An antibody Fv against a bacterial DUF721 protein

The target is a bacterial protein containing a DUF721 domain. The binder is an antibody Fv, a pair of heavy and light variable domains, modelled against a mostly helical site that includes the target's N-terminus.

Target sequence: MSRKMILKSQQAILKEDICRMLDSFLIGTVAKPPSMSGYNLTTKVEGKTVTLYVRKDLVPMALEMSNRYKSLWKLFQALSKINWELLKLEHE

Starting Fv: VH: QVQLVQSGAEVKKPGASVKVSCKASGYTFTDYSINWVRQAPGQGLEWMGDIFTDDSDTQYDKKFQGRVTMTRDTSISTAYMELSRLRSDDTAVYYCARLEMGKKGHLSFDVWGQGTTVTVSS VL: DIQMTQSPSFLSASVGDRVTITCRASQGINDYLAWYQQKPEKAPKRLIYAASKLQSGVPSRFSGSGSGTEFTLTISSLQPEDFATYYCQQSFLYPYTFGQGTKLEIK

Backbone model:
Amino acid sequence: MSRKMILKSQQAILKEDICRMLDSFLIGTVAKPPSMSGYNLTTKVEGKTVTLYVRKDLVPMALEMSNRYKSLWKLFQALSKINWELLKLEHE
Amino acid sequence: QVQLVQSGAEVKKPGASVKVSCKASGYTFTDYSINWVRQAPGQGLEWMGDIFTDDSDTQYDKKFQGRVTMTRDTSISTAYMELSRLRSDDTAVYYCARLEMGKKGHLSFDVWGQGTTVTVSS
Amino acid sequence: DIQMTQSPSFLSASVGDRVTITCRASQGINDYLAWYQQKPEKAPKRLIYAASKLQSGVPSRFSGSGSGTEFTLTISSLQPEDFATYYCQQSFLYPYTFGQGTKLEIK
Repeated sequence: MSRKMILKSQQAILKEDICRMLDSFLIGTVAKPPSMSGYNLTTKVEGKTVTLYVRKDLVPMALEMSNRYKSLWKLFQALSKINWELLKLEHE
Repeated sequence: QVQLVQSGAEVKKPGASVKVSCKASGYTFTDYSINWVRQAPGQGLEWMGDIFTDDSDTQYDKKFQGRVTMTRDTSISTAYMELSRLRSDDTAVYYCARLEMGKKGHLSFDVWGQGTTVTVSS
Repeated sequence: DIQMTQSPSFLSASVGDRVTITCRASQGINDYLAWYQQKPEKAPKRLIYAASKLQSGVPSRFSGSGSGTEFTLTISSLQPEDFATYYCQQSFLYPYTFGQGTKLEIK
């Protein structure tokens, strides 16, 4: 058992988890403004804030998809750390 | 029978160092990493770091980086953990544990040493 | 770092009861979770690995379930020897982290 073997195993699992999330995520925050009844998705496109109305029947899924992106970002960061460690091992 | 046997209890003063040994038997020592986990009185388990016994590769939790050194001697199938600049909050039971890798790369500690009590008192 | 949160922290139950302990991870860990039992003044003992796989020699009244962020350890019929503290532990990413523990007391 080596550290490289463990890191490659963890890399493989992270890739699988990331792939499962790619079909159904939204970048941004889904929230109801204090003023009223509807939910909006607030996101950025090319540095500009964009606000999109979220239809009532879509709100539960849109909230879930927005949260999934937060999880994805953590997985990308974890994968990057693993890739850095593997790069160092390859130069030993 | 797979077994990890640790060295005896230690009483130390603040500022001193302690070195705990963990002797393995019943398996090929170089096939498994040894991990160190501590437990302060009445507290939970805290992972400190690991050593790969084949090549001495180590990784330490950031809380202990700079104070902990993990080593091994393959000729006597023994791992060591040394903790320096001891403080009263280093008072704990220190465990060594063998890391097992399952079929799909799942990791967990299948065999534990009996623990070594280290008391740091002024 | 991945934080592991157990609930409850303390549990009192009678012999024969069904007991459930939960463990929540701060991010997805797939099924890279183990459960340990620790009796007073003893080293921890592995009960469950890979979230649901029972360690050889562990009584079948113990079971584990869950994936992702939510996990449970269940004891189907509590026995006197099950008085212990139980820990979950993730092995998905360094540093390996443990839950804070659940102390199970037998009434």

Residues are numbered sequentially along each chain, without a standard antibody scheme. The heavy chain covers the target's N-terminal loop residues M1 and S2, along with R3 and I6 in the helix that follows. The light chain lies mainly farther along, at target Q10, I13, L14 and D17, and reaches another helical stretch at target K74, A78 and I82.

All structures and binding outcomes here are predictions, with no experimental measurements behind them. Each mutant is made from, and compared with, the best design so far, called the parent.

1. Heavy F52H likely disfavors complex formation by a wide margin. In the parent, this CDR-H2 phenylalanine rests against target M1, S2, R3 and I6. The mutant cannot be placed reliably on the target, so its contacts are unknown, but a smaller, more polar histidine ring may cover that patch poorly. The parent keeps heavy F52.

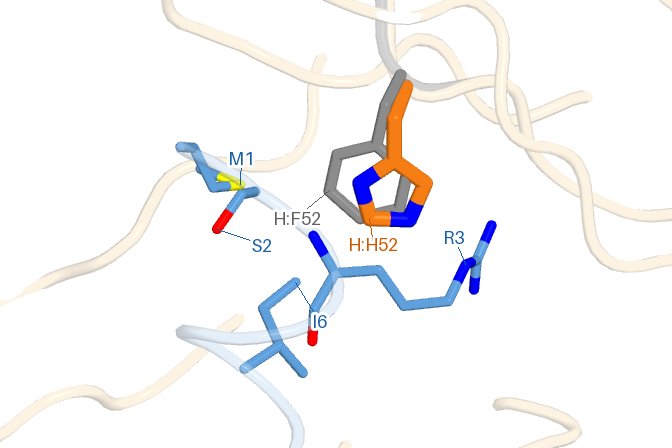
Heavy F52H laid onto the parent's pose, with the old side chain in gray, the new one in orange, and target M1, S2, R3 and I6 in blue. Here and below, any dashes link polar atoms that lie close in one sampled model; a bond that most other predictions lack is treated as absent in the text.

2. Light S91G is predicted to leave the Fv better able to bind the target. The CDR-L3 serine only grazes target Q10, and glycine makes no lasting contact. Heavy M101 also loses its packing against target I6, and light Y94 its hydrogen bond to target R3, so the contacts do not explain the gain. Glycine may let the loop settle more comfortably. This mutant becomes the parent.

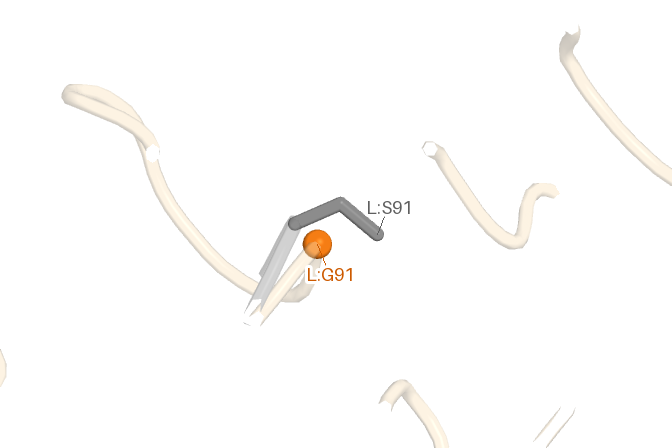
Light S91G, with no target residue near enough to show.

3. With heavy D54V and D57Y, the modelled interface binds far worse. Both sit in CDR-H2, where D54 brushes target M1 and S2, and D57 lies against target R3 and forms a salt bridge with it. No dependable binding arrangement emerges for the mutant. Removing a negative charge beside the arginine is a plausible cause, although the two mutations cannot be judged separately. Neither is kept.

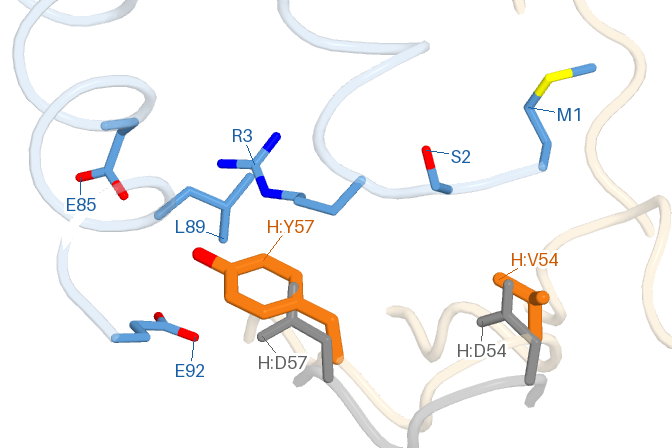
Heavy D54V and D57Y with target M1, S2, R3, E85, L89 and E92.

4. The prediction for heavy S33F with D57W is severely impaired binding. Heavy S33, in CDR-H1, makes only glancing contact with target M1, while heavy D57 pairs with target R3. The mutant's position on the target is uncertain. Tryptophan cannot replace the salt bridge, and phenylalanine may crowd the target's N-terminus, so either could be responsible. The parent stands.

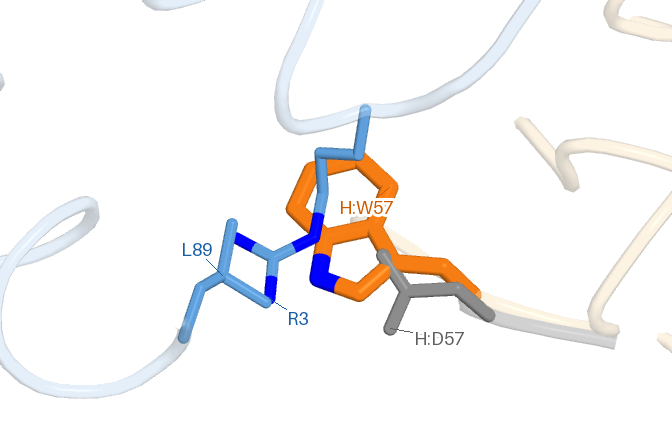
Heavy D57W laid onto the parent's pose, beside target R3 and L89.

5. Heavy D31Y with D54L likely disfavors complex formation strongly. In the parent, D31 in CDR-H1 shares a backbone-to-backbone hydrogen bond with target M1, and heavy D54 skims target M1 and S2. The mutant gives no trustworthy complex to inspect. Trading small acidic residues for bulkier, more hydrophobic ones may suit the target's N-terminal tip poorly. Both are dropped.

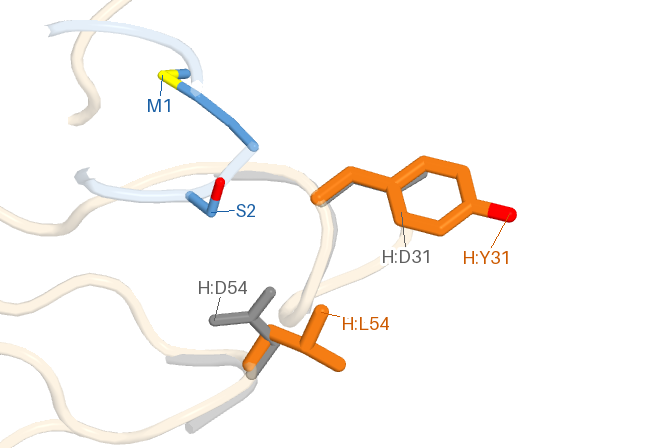
Heavy D31Y and D54L laid onto the parent's pose, near target M1 and S2.

6. Light L93M is expected to leave the Fv less able to bind. This CDR-L3 leucine touches both target L14 and A78, linking the site's helical stretches, whereas methionine keeps only the A78 contact. Both side chains are hydrophobic, which suggests that leucine's branched shape is what fits here. Light L93 stays.

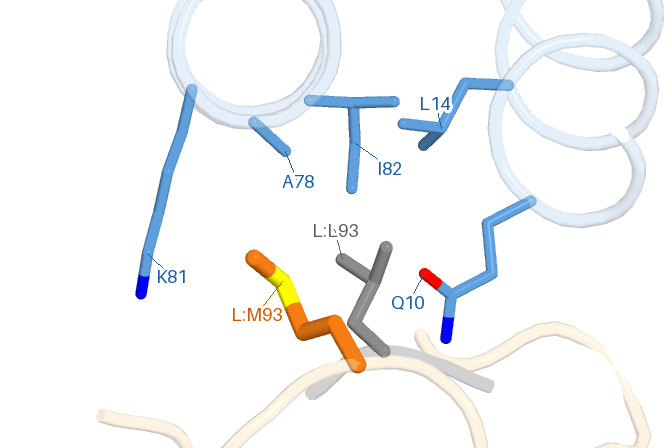
Light L93M among target Q10, L14, A78, K81 and I82.

7. With light Y32H, the interface is predicted to bind better. The CDR-L1 tyrosine packs against target I13, which the smaller histidine scarcely reaches. Heavy M101 also loses a contact with target M5. Reduced packing offers no obvious reason for the improvement, though it suggests that the tyrosine's contact is dispensable. Light Y32H joins S91G in the parent.

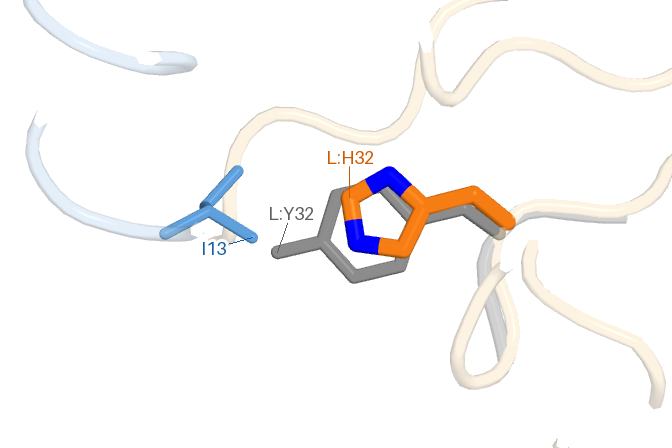
Light Y32H beside target I13.

8. For heavy L107Y, the model points to impaired binding. Either residue at this CDR-H3 position sits against target I6, but the surroundings change. Heavy M101 regains target M5, and light Y94 hydrogen-bonds to target R3 and meets I6. Meanwhile, heavy L99 loses target M1 and light L93 loses target A78. The larger ring may shift the fit at a cost that the new contacts do not repay. The parent is unchanged.

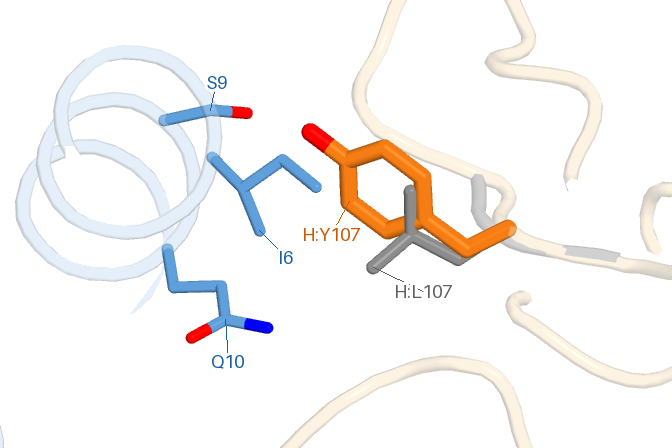
Heavy L107Y with target I6, S9 and Q10.

9. Heavy D31E likely leaves complex formation about the same. The backbone hydrogen bond to target M1 survives, and heavy M101 picks up target M5. Glutamate preserves the charge, and a bond between backbones need not depend on side-chain length, which may explain the tolerance. The mutation is not carried forward.

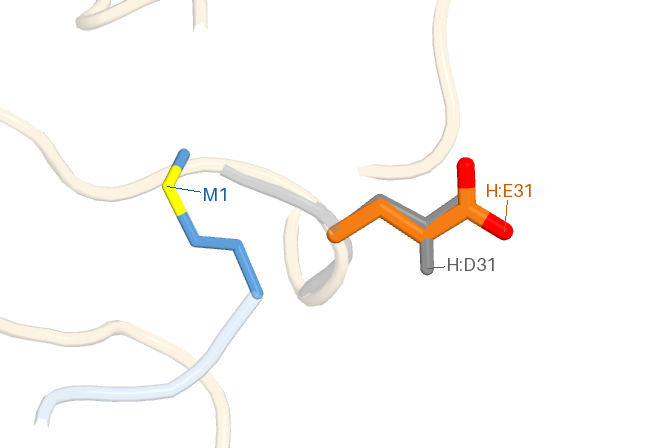
Heavy D31E next to target M1.

10. Heavy K104A is predicted to leave the Fv about as able to bind as before. Lysine and alanine at this CDR-H3 position both make only marginal contact with target I13, so the long, charged side chain appears to contribute little. The parent retains the lysine.

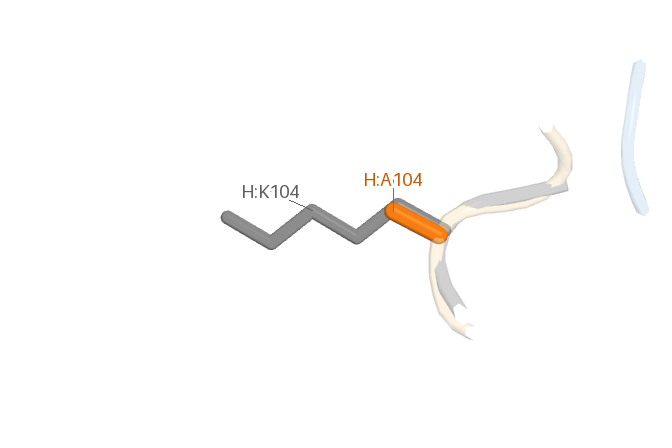
Heavy K104A, with no target residue within drawing range.

11. With heavy D31I and S33F, the computed interface binds much worse. Isoleucine keeps the backbone bond to target M1. Where serine hardly met M1, phenylalanine now spreads across target M1, S2, R3 and I6. However, heavy F52 loses target R3 and I6, and heavy L107 loses I6 too. The new ring seems to compete with existing packing, though a cost from D31I cannot be excluded. Both mutations are discarded.

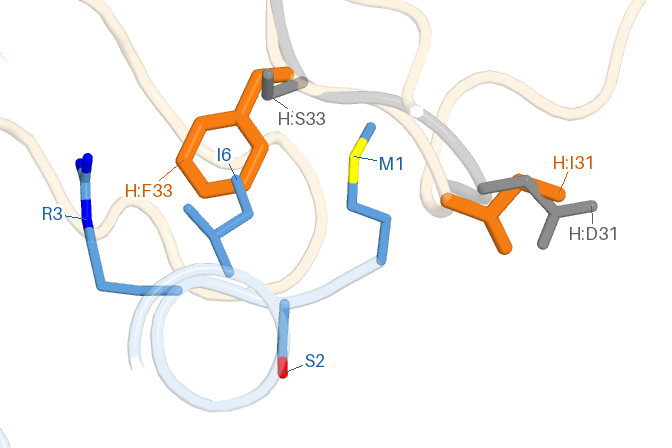
Heavy D31I and S33F with target M1, S2, R3 and I6.

12. Modelling heavy G102D with light Y94N gives improved binding. Heavy position 102, in CDR-H3, has no persistent target contact before or after, and light position 94, in CDR-L3, stays at the fringe of target Q10. Heavy M101 recovers target I6, while heavy D50 loses its salt bridge to target R3 and heavy F52 loses target M1. This mixed exchange does not clearly explain the result, and neither mutation can be credited alone. Both enter the parent.

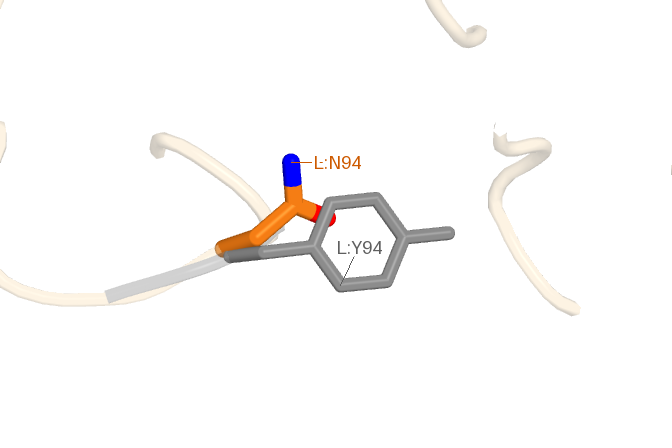
Light Y94N, with no target residue close enough to appear.

13. Heavy M101Y likely disfavors complex formation. The CDR-H3 methionine lies against target M1 and I6. Tyrosine keeps M1 but exchanges I6 for packing and a hydrogen bond with target S9. Elsewhere, heavy D50 and Q59 regain polar bonds to target R3, and heavy F52 regains target M1. Since the mutant falls behind despite these additions, a flexible hydrophobic chain reaching target I6 may fit better than a rigid ring. Heavy M101 remains.

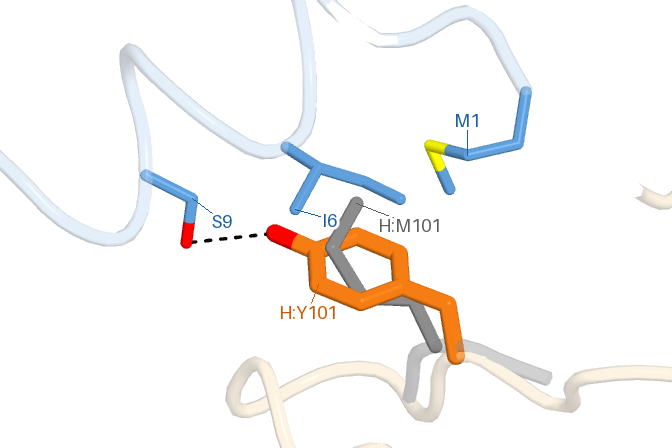
Heavy M101Y with target M1, I6 and S9.

14. Heavy T53P with light Y96L is expected to leave the Fv better able to bind. Neither residue at heavy position 53 holds a target contact, and in CDR-L3 the leucine gives up tyrosine's faint contact with target I6 and Q10. The gains appear elsewhere: heavy D50 forms its salt bridge to target R3, heavy Q59 hydrogen-bonds to the same arginine, and heavy F52 meets target M1. Proline may steady CDR-H2, or leucine may make room, but their effects are not separated. The pair is carried forward.

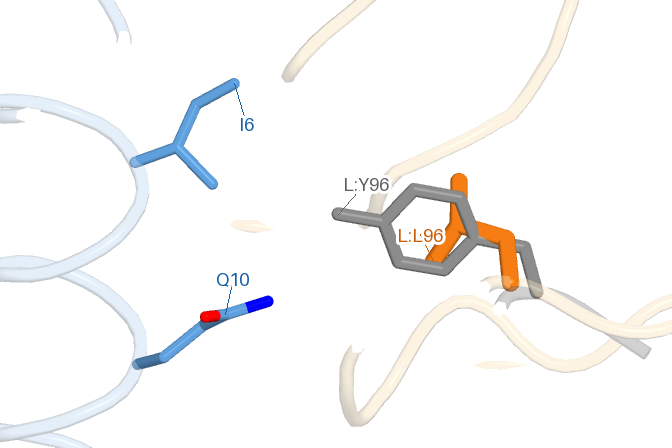
Light Y96L with target I6 and Q10.

15. With heavy F52Q, the interface is predicted to bind worse. Phenylalanine spans target M1, S2, R3 and I6, while glutamine holds only S2. Together with the histidine mutant, this suggests that the position needs a broad, nonpolar face. The parent stays as it is.

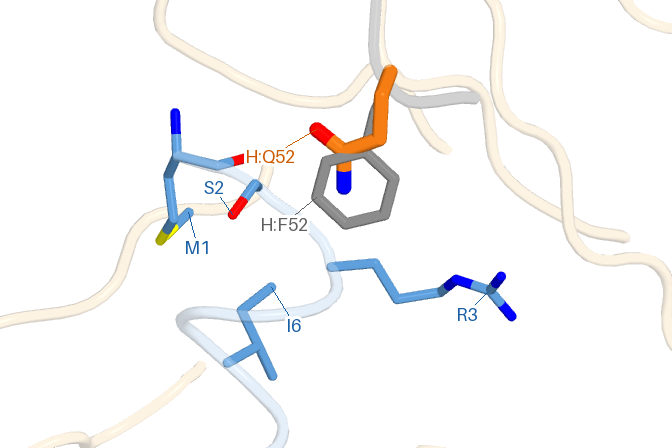
Heavy F52Q beside target M1, S2, R3 and I6.

The best design overall is mutant 14, which is predicted to bind far better than the starting Fv and has a confidently modelled interface. It carries heavy T53P and G102D, plus light Y32H, S91G, Y94N and Y96L.

Final Fv: VH: QVQLVQSGAEVKKPGASVKVSCKASGYTFTDYSINWVRQAPGQGLEWMGDIFPDDSDTQYDKKFQGRVTMTRDTSISTAYMELSRLRSDDTAVYYCARLEMDKKGHLSFDVWGQGTTVTVSS VL: DIQMTQSPSFLSASVGDRVTITCRASQGINDHLAWYQQKPEKAPKRLIYAASKLQSGVPSRFSGSGSGTEFTLTISSLQPEDFATYYCQQGFLNPLTFGQGTKLEIK

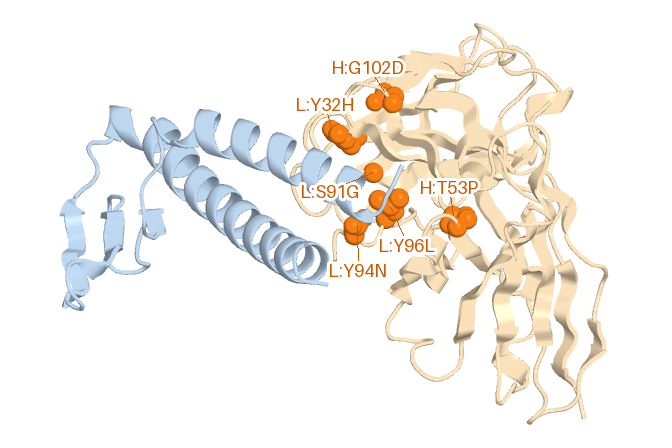
The final complex, with the target in pale blue, the Fv in pale orange, and side chains that differ from the start as orange spheres.

Against this target, the predictions favor a heavy chain that combines charge pairing with nonpolar packing. Target R3 takes salt bridges from acidic heavy D50 and D57 and a hydrogen bond from heavy Q59. The ring of heavy F52 covers the N-terminal patch, while hydrophobic heavy L99, M101 and L107 share target M1 and I6. Heavy D31 holds target M1 through its backbone, and glutamate serves about as well.

On the light chain, the favored arrangement puts aromatic F92 against target I13, L14 and L75, and branched L93 against target L14 and A78. Light N30 and N94 supply hydrogen bonds to target D17 and Q10, respectively, and light Q27 rests on target K74. Light Q27, N30 and F92 are never varied, so their roles come from the modelled structure alone.

The predicted gains come from positions with little or dispensable direct contact: smaller residues at light 32, 91, 94 and 96, the last two paired with heavy G102D and T53P. The predictions argue against polar replacements for heavy F52, tyrosine at heavy 101 or 107, and methionine at light 93. They also disfavor hydrophobic or aromatic replacements for heavy D31, S33, D54 and D57, at least in the pairs tried.